Substitutions in an antibody Fv designed against a C-deglycosylation enzyme

The starting design was an antibody Fv modelled against the beta subunit of a C-deglycosylation enzyme from Bacillota, or possibly one domain of it. Every structure here was computed, as was every judgment of whether binding rose, fell or held.

Target: MNDKYIIVENSMENTIQEDGVQVFQFRIRIPYYEGVPFSQIDFIRAFVDGREIAPEDLRVVAKTGEVFRMEELSTCLNFFWEYGEGLQIRVMRGGLPRGKHRLDVEAAIRVIYAPKGFGTRAYREFEIV

Starting design: VH: QVQLQQSGPGLVKPSGTLSLTCAVSGASSKFWIIWSWVRQSPGRGLEWIGGIDNSGRTKYSPSLKSRVTMSVDQPKNQFSLHLTSVTAADTAVYYCARLEGFDAYWGQGTLVTVSS VL: DIQLTQSPSSLSVSVGDRVTITCRASQAIGLKLAWYQQKPGKAPKLLLYAADLLQSGVPSRFSGSGSGTDFTLTISSLQPEDFATYYCQHVGLEWFFGGGTKVEIK

Structure prediction before any mutation:
Amino acid sequence: MNDKYIIVENSMENTIQEDGVQVFQFRIRIPYYEGVPFSQIDFIRAFVDGREIAPEDLRVVAKTGEVFRMEELSTCLNFFWEYGEGLQIRVMRGGLPRGKHRLDVEAAIRVIYAPKGFGTRAYREFEIV
Amino acid sequence: QVQLQQSGPGLVKPSGTLSLTCAVSGASSKFWIIWSWVRQSPGRGLEWIGGIDNSGRTKYSPSLKSRVTMSVDQPKNQFSLHLTSVTAADTAVYYCARLEGFDAYWGQGTLVTVSS
Amino acid sequence: DIQLTQSPSSLSVSVGDRVTITCRASQAIGLKLAWYQQKPGKAPKLLLYAADLLQSGVPSRFSGSGSGTDFTLTISSLQPEDFATYYCQHVGLEWFFGGGTKVEIK
């Protein structure tokens, strides 16, 4: 199963945070026809080259710049993941080496009457230059 | 692949009830889904009638709300439209539509004529 | 309620022309806009979703832009099979359609 809409094309890159730390980042779109507050994110799982990134190494970055740990999302009632907009995800494991890579993502949200884990999966191959 | 097949009478008497059914084959139940009915009067634009999402949440067009009901029969993979108290103004081609995530599937259309 | 206003209502154009169709929403809708093509006697066909994402199997001469209230569909070089009526649509549980733009041969 590969819902290509989910991973924003050309969003996979290394970057330098404001504190000078190099990270890998990408953007993902909501697997639903409406946006939800961050408190309704059920889970986001990321796999780089087949290996899962531990949830404690993931960050969600709001449009206004706020950075949240995955366990902090449940209380984030005032930040939204909107339809079609790319949600910034950071991987706090340093940058990826140059060359070809694969990103797999599983993303799920909580909405009324939907089953647990309501969401989808996607992957993209990309290159770090 | 997903296919939508419409059925129902093409001729309805004034003051009667328009009833159409849309059967779905090849469907996936893994994505968010919206079922919708849309109509198009001859030579005119598209008019949304109503929709149901996979949570059962239902919305109807305000102009038709008092006369319309829609239902989904999950075991049969069918969804239906009922429009009561029809007049000549309800003469149109009726389409069912299904969004599976960001893929859109449409039925073939059914011309329903309201006439004595 | 969201109102979508398409411009123009019709165009007379030639094969090879660049075609631009606009859609204006009565309030901000983010990226919740799709574009459809409809030929006579046929159901609408989805071209673009989320304002600018091309549906699978749709030629790359079709493109979209916009966010919020102002949206544009562009056909970079019109082909004979592109003569049709085009609709913008606000997507969600409730659907709102633009009035359509008929693209016809000059």

Numbering runs sequentially along each chain, and binder residues are marked VH or VL. The Fv sat mostly on target loops. VH W32 lay against target P31, Y32, Y33 and F118, hydrogen-bonding to the P31 backbone. VH I34, VH D53 and VL L93 surrounded target Y33, and VH R57 formed a salt bridge with target E34. VH F102 reached target Y5 and Y83, with VL residues gathered around both tyrosines.

1. Consider VH F102L + VL V91W. It was predicted to hurt binding badly. Both original residues had touched target Y83, but the mutant could not be placed reliably, so its contacts were unknown. Losing the VH ring or crowding the tyrosine with tryptophan could each have been responsible. The starting design remained the running best.

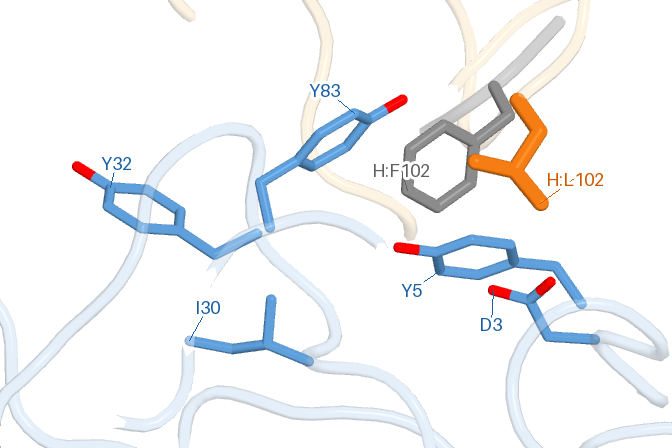
VH F102L is shown near target Y5, Y32 and Y83, with the old side chain gray, the new one orange and target residues blue. In every panel, a dashed line is a polar contact in that particular model; the text counts only contacts that most of the models share.

2. Scoring placed the predicted binding of VL L31I + VL G92W far below the running best. VL L31 had rested against target G84 and E85, while VL G92 grazed target Y33. No trustworthy binding arrangement emerged. Tryptophan may have been too large for the glycine's place, though the reshaped side chain at VL 31 could also have mattered.

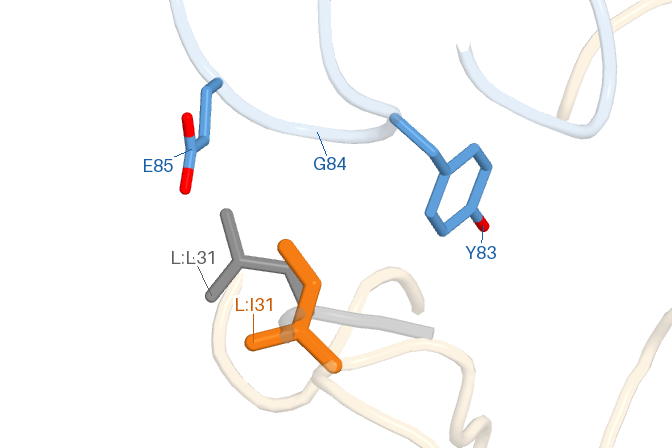
VL L31I is shown beside target Y83, G84 and E85.

3. The VH F31S + VH I34G + VH F102I mutant looked, in the model, like a much worse binder than the running best. VH S31 gave up the phenylalanine's contact with target T120, and VH G34 no longer held target Y33. VH I102 still reached target Y5 and Y83, but the Fv shifted, and VH W32 lost its hydrogen bond and its contacts with target Y32 and Y33. Shrinking three hydrophobic side chains together probably removed too much support.

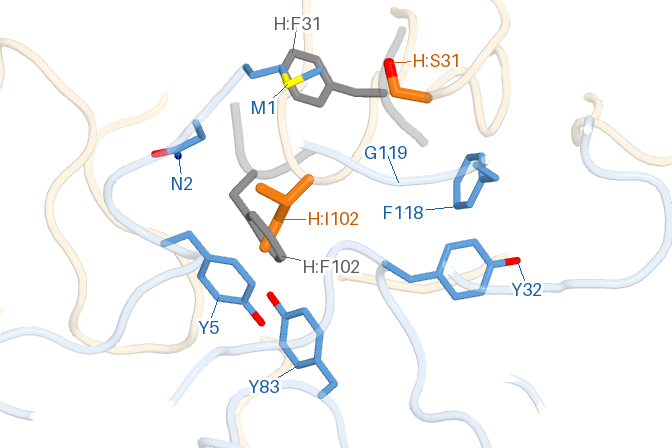
VH F31S and VH F102I are shown with target Y5, Y83, F118 and G119.

4. Once VH W32M + VH D53F + VL K32Y was introduced, the predicted interaction weakened sharply. The original residues had hydrogen-bonded to target P31 and Y33 and leaned on target Y83, respectively. The mutant's placement was too uncertain to interpret, although neither methionine nor phenylalanine could have supplied the old side-chain hydrogen bonds.

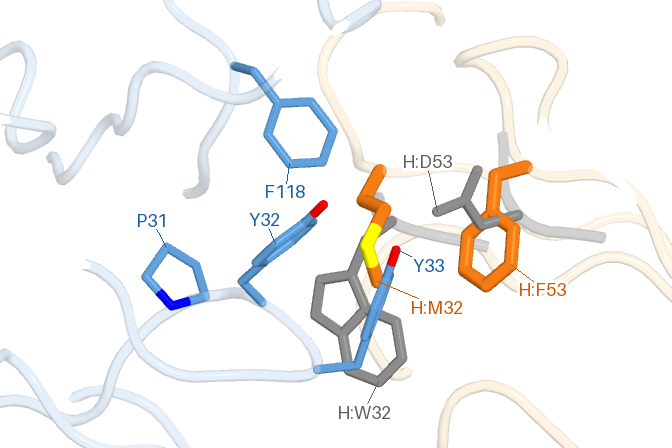
VH W32M and VH D53F are shown with target P31, Y32, Y33 and F118.

5. After VH F102L + VL L93S, the Fv was expected to bind far more loosely. The pair removed a ring from target Y5 and Y83 and a hydrophobic neighbour from target Y33, and no dependable complex resulted. Leucine at VH 102 had now fared poorly with two different partners, which cast suspicion on it without isolating it.

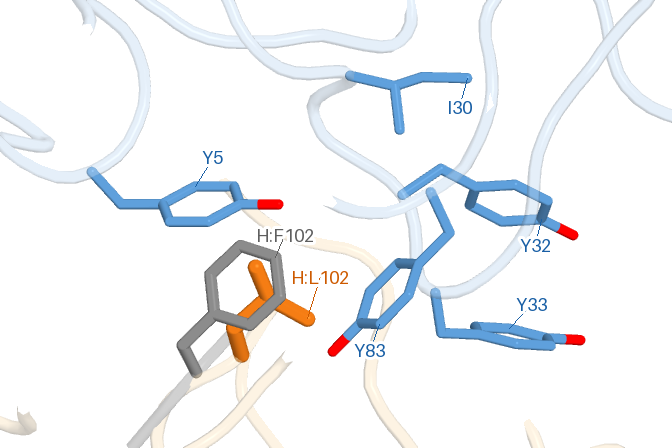
VH F102L is shown among target Y5, Y32, Y33 and Y83.

6. Against the target, VL L31F + VL L93I made for a much worse predicted binder. VL F31 kept the contacts with target G84 and E85, but VL I93 only brushed target Y33, and VH W32 lost its hydrogen bond to the target P31 backbone. Isoleucine branches closer to the backbone than leucine and may have fitted the tyrosine less well. The starting design still led.

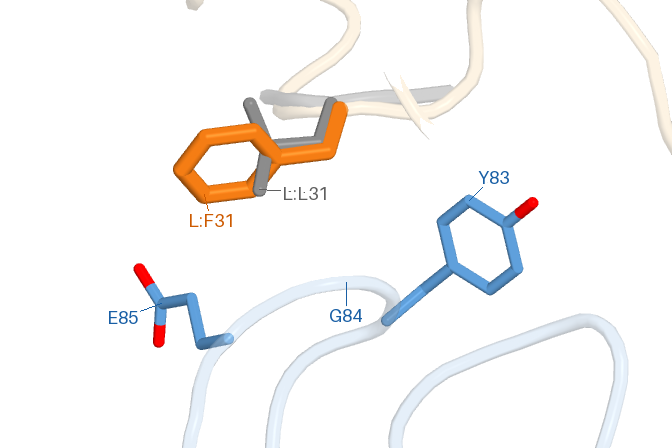
VL L31F is shown beside target Y83, G84 and E85.

7. Consider VH I34V + VH R57K + VH F102Y. It was predicted to help binding. VH Y102 kept target Y5 and Y83, added contacts with target R29 and G84, and hydrogen-bonded to the backbones of target I30 and G84. VH V34 still met target Y33, while VH K57 lost the salt bridge to target E34. The tyrosine hydroxyl was the likeliest source of the gain, since it let the same ring engage polar backbone groups, but it was not tested alone. This mutant became the running best.

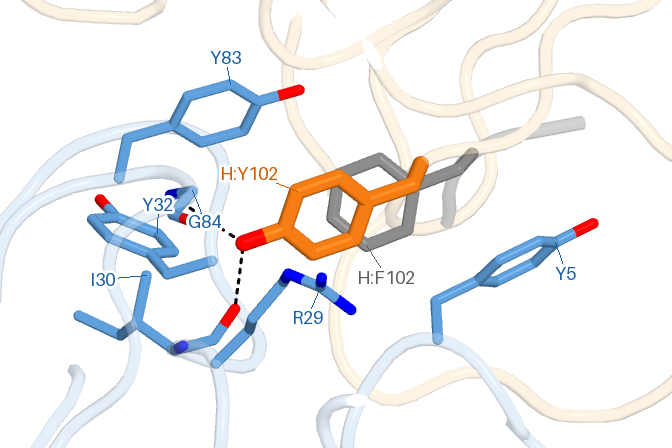
VH F102Y is shown with target Y5, R29, I30, Y83 and G84.

8. Scoring placed the predicted binding of VH D103S + VL Y49M above the running best. Both old residues had pressed against target Y5, and their replacements only skimmed the target. Meanwhile VL L53 and VL Q55 gained contact with target Y5, and VL K32 formed a salt bridge with target E34. Trimming these side chains may have let their neighbours settle closer. Both substitutions were carried forward.

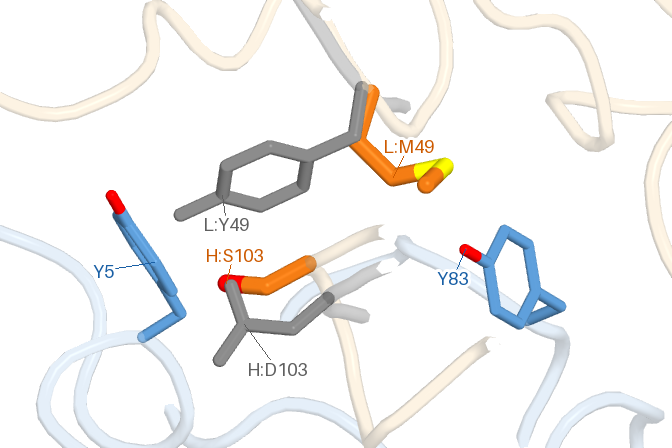
VH D103S and VL Y49M are shown with target Y5 and Y83.

9. The VH S28G + VH F31V + VH G101N mutant looked, in the model, like a better binder than the running best. VH G28 lost a faint contact with target M1. VH F31 had by then covered target D3, I6, P31 and T120, whereas valine hardly reached the surface. VH N101 took over the first three, hydrogen-bonding to target D3 and the target Y32 backbone, which glycine had no side chain to do. The smaller valine plausibly made room for it. VH S29, VH K30 and VH N54 also gained contacts, though VH W32 left target Y33 and the VL K32 salt bridge disappeared. All three substitutions joined the running best.

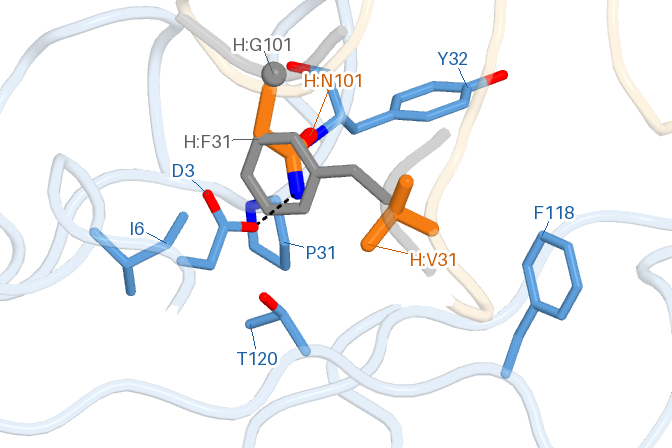
VH F31V and VH G101N are shown with target D3, I6, P31, Y32 and T120.

10. Once VH Y102R + VL L53G + VL L93N was introduced, the predicted interaction weakened greatly. The old residues had covered target Y5, R29, Y33 and Y83 among them, and the mutant had no credible placement. Arginine would have put a flexible positive charge near target R29, while the other substitutions stripped hydrophobic surface. The running best stood.

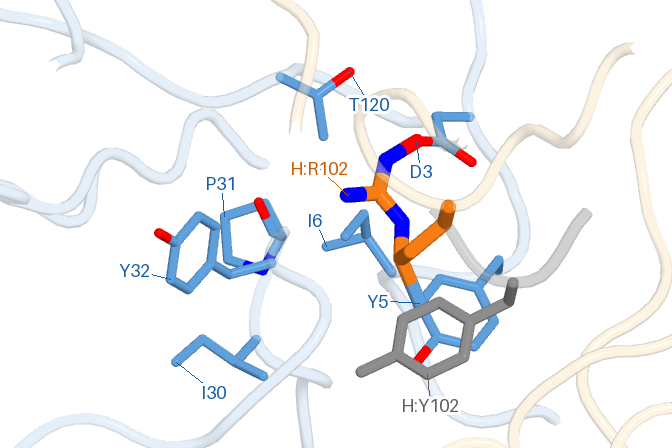
VH Y102R is shown near target D3, Y5, I6, I30 and Y32.

11. After VL L53G + VL S56P + VL G92L, the Fv was expected to bind much more loosely. VL G53 traded the leucine's contacts with target Y5 and R29 for a backbone hydrogen bond to Y5. VL S56 had hydrogen-bonded to target K4 and, through its backbone, to target Y5. Proline, lacking both a hydroxyl and a backbone NH, kept neither bond. VL L92 still only grazed target Y33. The losses around target Y5 offered the simplest explanation, and the mutant was dropped.

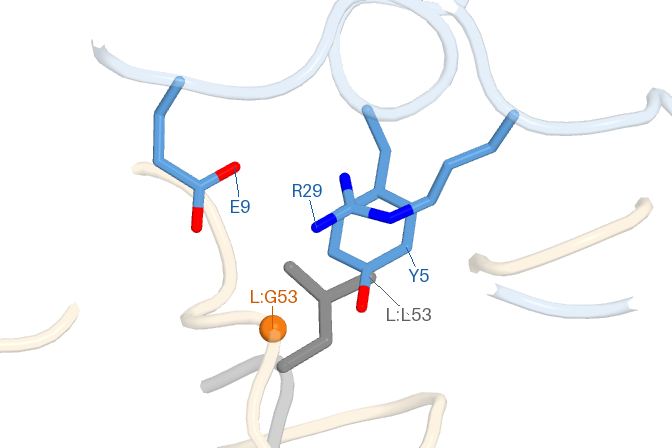
VL L53G is shown with target Y5, E9 and R29.

12. Against the target, VH V34A + VH Y102H made for a far worse predicted binder. VH A34 lost steady contact with target Y33. VH H102 still touched target Y5, R29 and Y83 but lost the hydrogen bonds to the target I30 and G84 backbones. Both replacements were probably too short for their sites, and neither was kept.

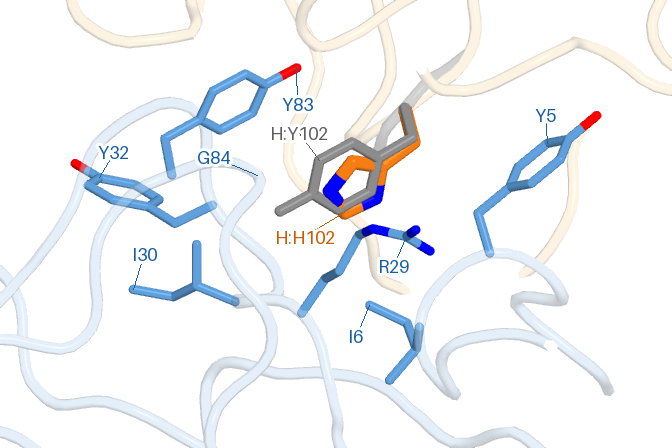
VH Y102H is shown with target Y5, R29, I30, Y83 and G84.

13. Consider VL L31F + VL S56L + VL G92Q. It was predicted to hurt binding, though not drastically. VL F31 again held target G84 and E85, and VL Q92 made only glancing contact. VL L56 kept the backbone hydrogen bond to target Y5 but replaced the bond to target K4 with nonpolar contact. VH N101 also lost its close fit against target D3 and I6, a change in the other chain that the local contacts did not explain. The running best was unchanged.

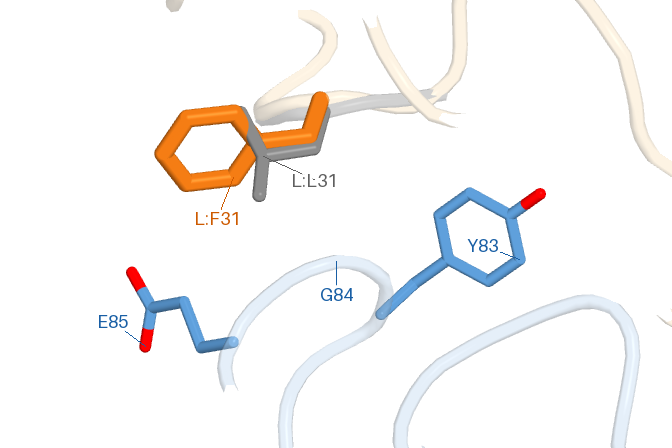
VL L31F is shown next to target Y83, G84 and E85.

14. Scoring placed the predicted binding of VH W32K + VH S103L + VL Q55F far below the running best. VH W32 had spanned target Y32, V111, A114 and F118. Lysine kept the aromatic partners and hydrogen-bonded to the target I112 backbone, but lost V111 and A114. VH L103 and VL F55 both left target Y5, the Fv shifted, and VH D53 lost its hydrogen bond to target Y33. A slender charged chain was probably a poor replacement for the broad ring, and the bulkier pair may have disturbed the fit.

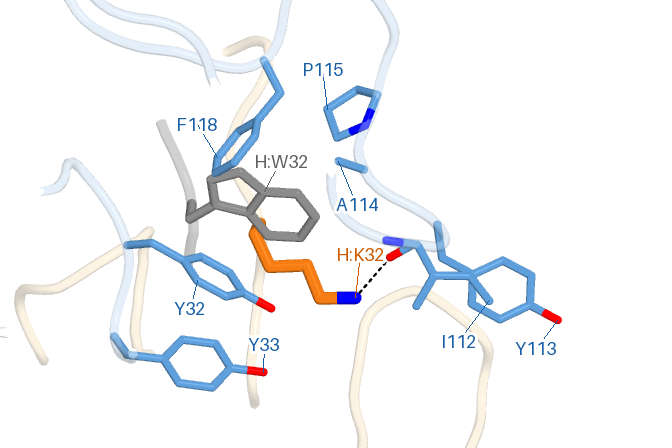
VH W32K is shown with target Y32, I112, A114 and F118.

Mutant 9 was the overall best and was predicted to bind far better than the start, with a confidently modelled interface. It carried VH S28G + VH F31V + VH I34V + VH R57K + VH G101N + VH F102Y + VH D103S + VL Y49M.

Final design: VH: QVQLQQSGPGLVKPSGTLSLTCAVSGAGSKVWIVWSWVRQSPGRGLEWIGGIDNSGKTKYSPSLKSRVTMSVDQPKNQFSLHLTSVTAADTAVYYCARLENYSAYWGQGTLVTVSS VL: DIQLTQSPSSLSVSVGDRVTITCRASQAIGLKLAWYQQKPGKAPKLLLMAADLLQSGVPSRFSGSGSGTDFTLTISSLQPEDFATYYCQHVGLEWFFGGGTKVEIK

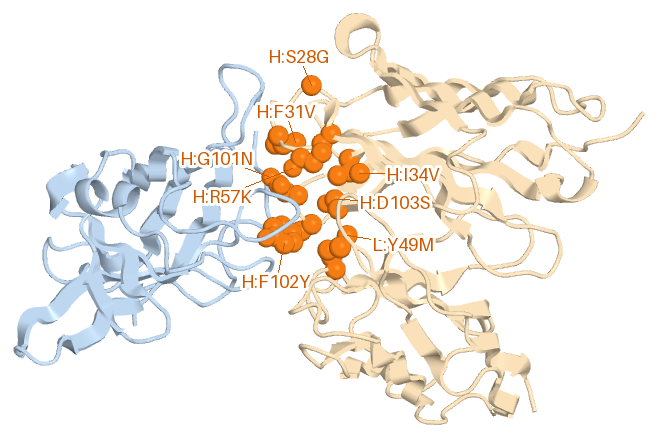
The whole final complex is shown with the target pale blue, the binder pale orange and side chains that differ from the start as orange spheres.

Because substitutions always came in groups, each preference is an inference. The predictions favored tyrosine at VH 102, between target Y5 and Y83 and bonded to the nearby backbone, and asparagine at VH 101, facing target D3 and Y32, alongside valine at VH 31. They favored tryptophan at VH 32 against target Y32 and F118. Target Y33 was best served by a branched hydrophobic residue at VH 34, aspartate at VH 53 and leucine at VL 93. Around target K4 and Y5, the preferred set was VH S103, VL M49, VL L53, VL Q55 and VL S56. Salt bridges to target E34 appeared dispensable. The predictions argued against leucine, isoleucine, histidine or arginine at VH 102, shrinking VH 34 below valine, replacing VL L31 or enlarging VL G92, and giving up the hydrogen bonds of VL S56.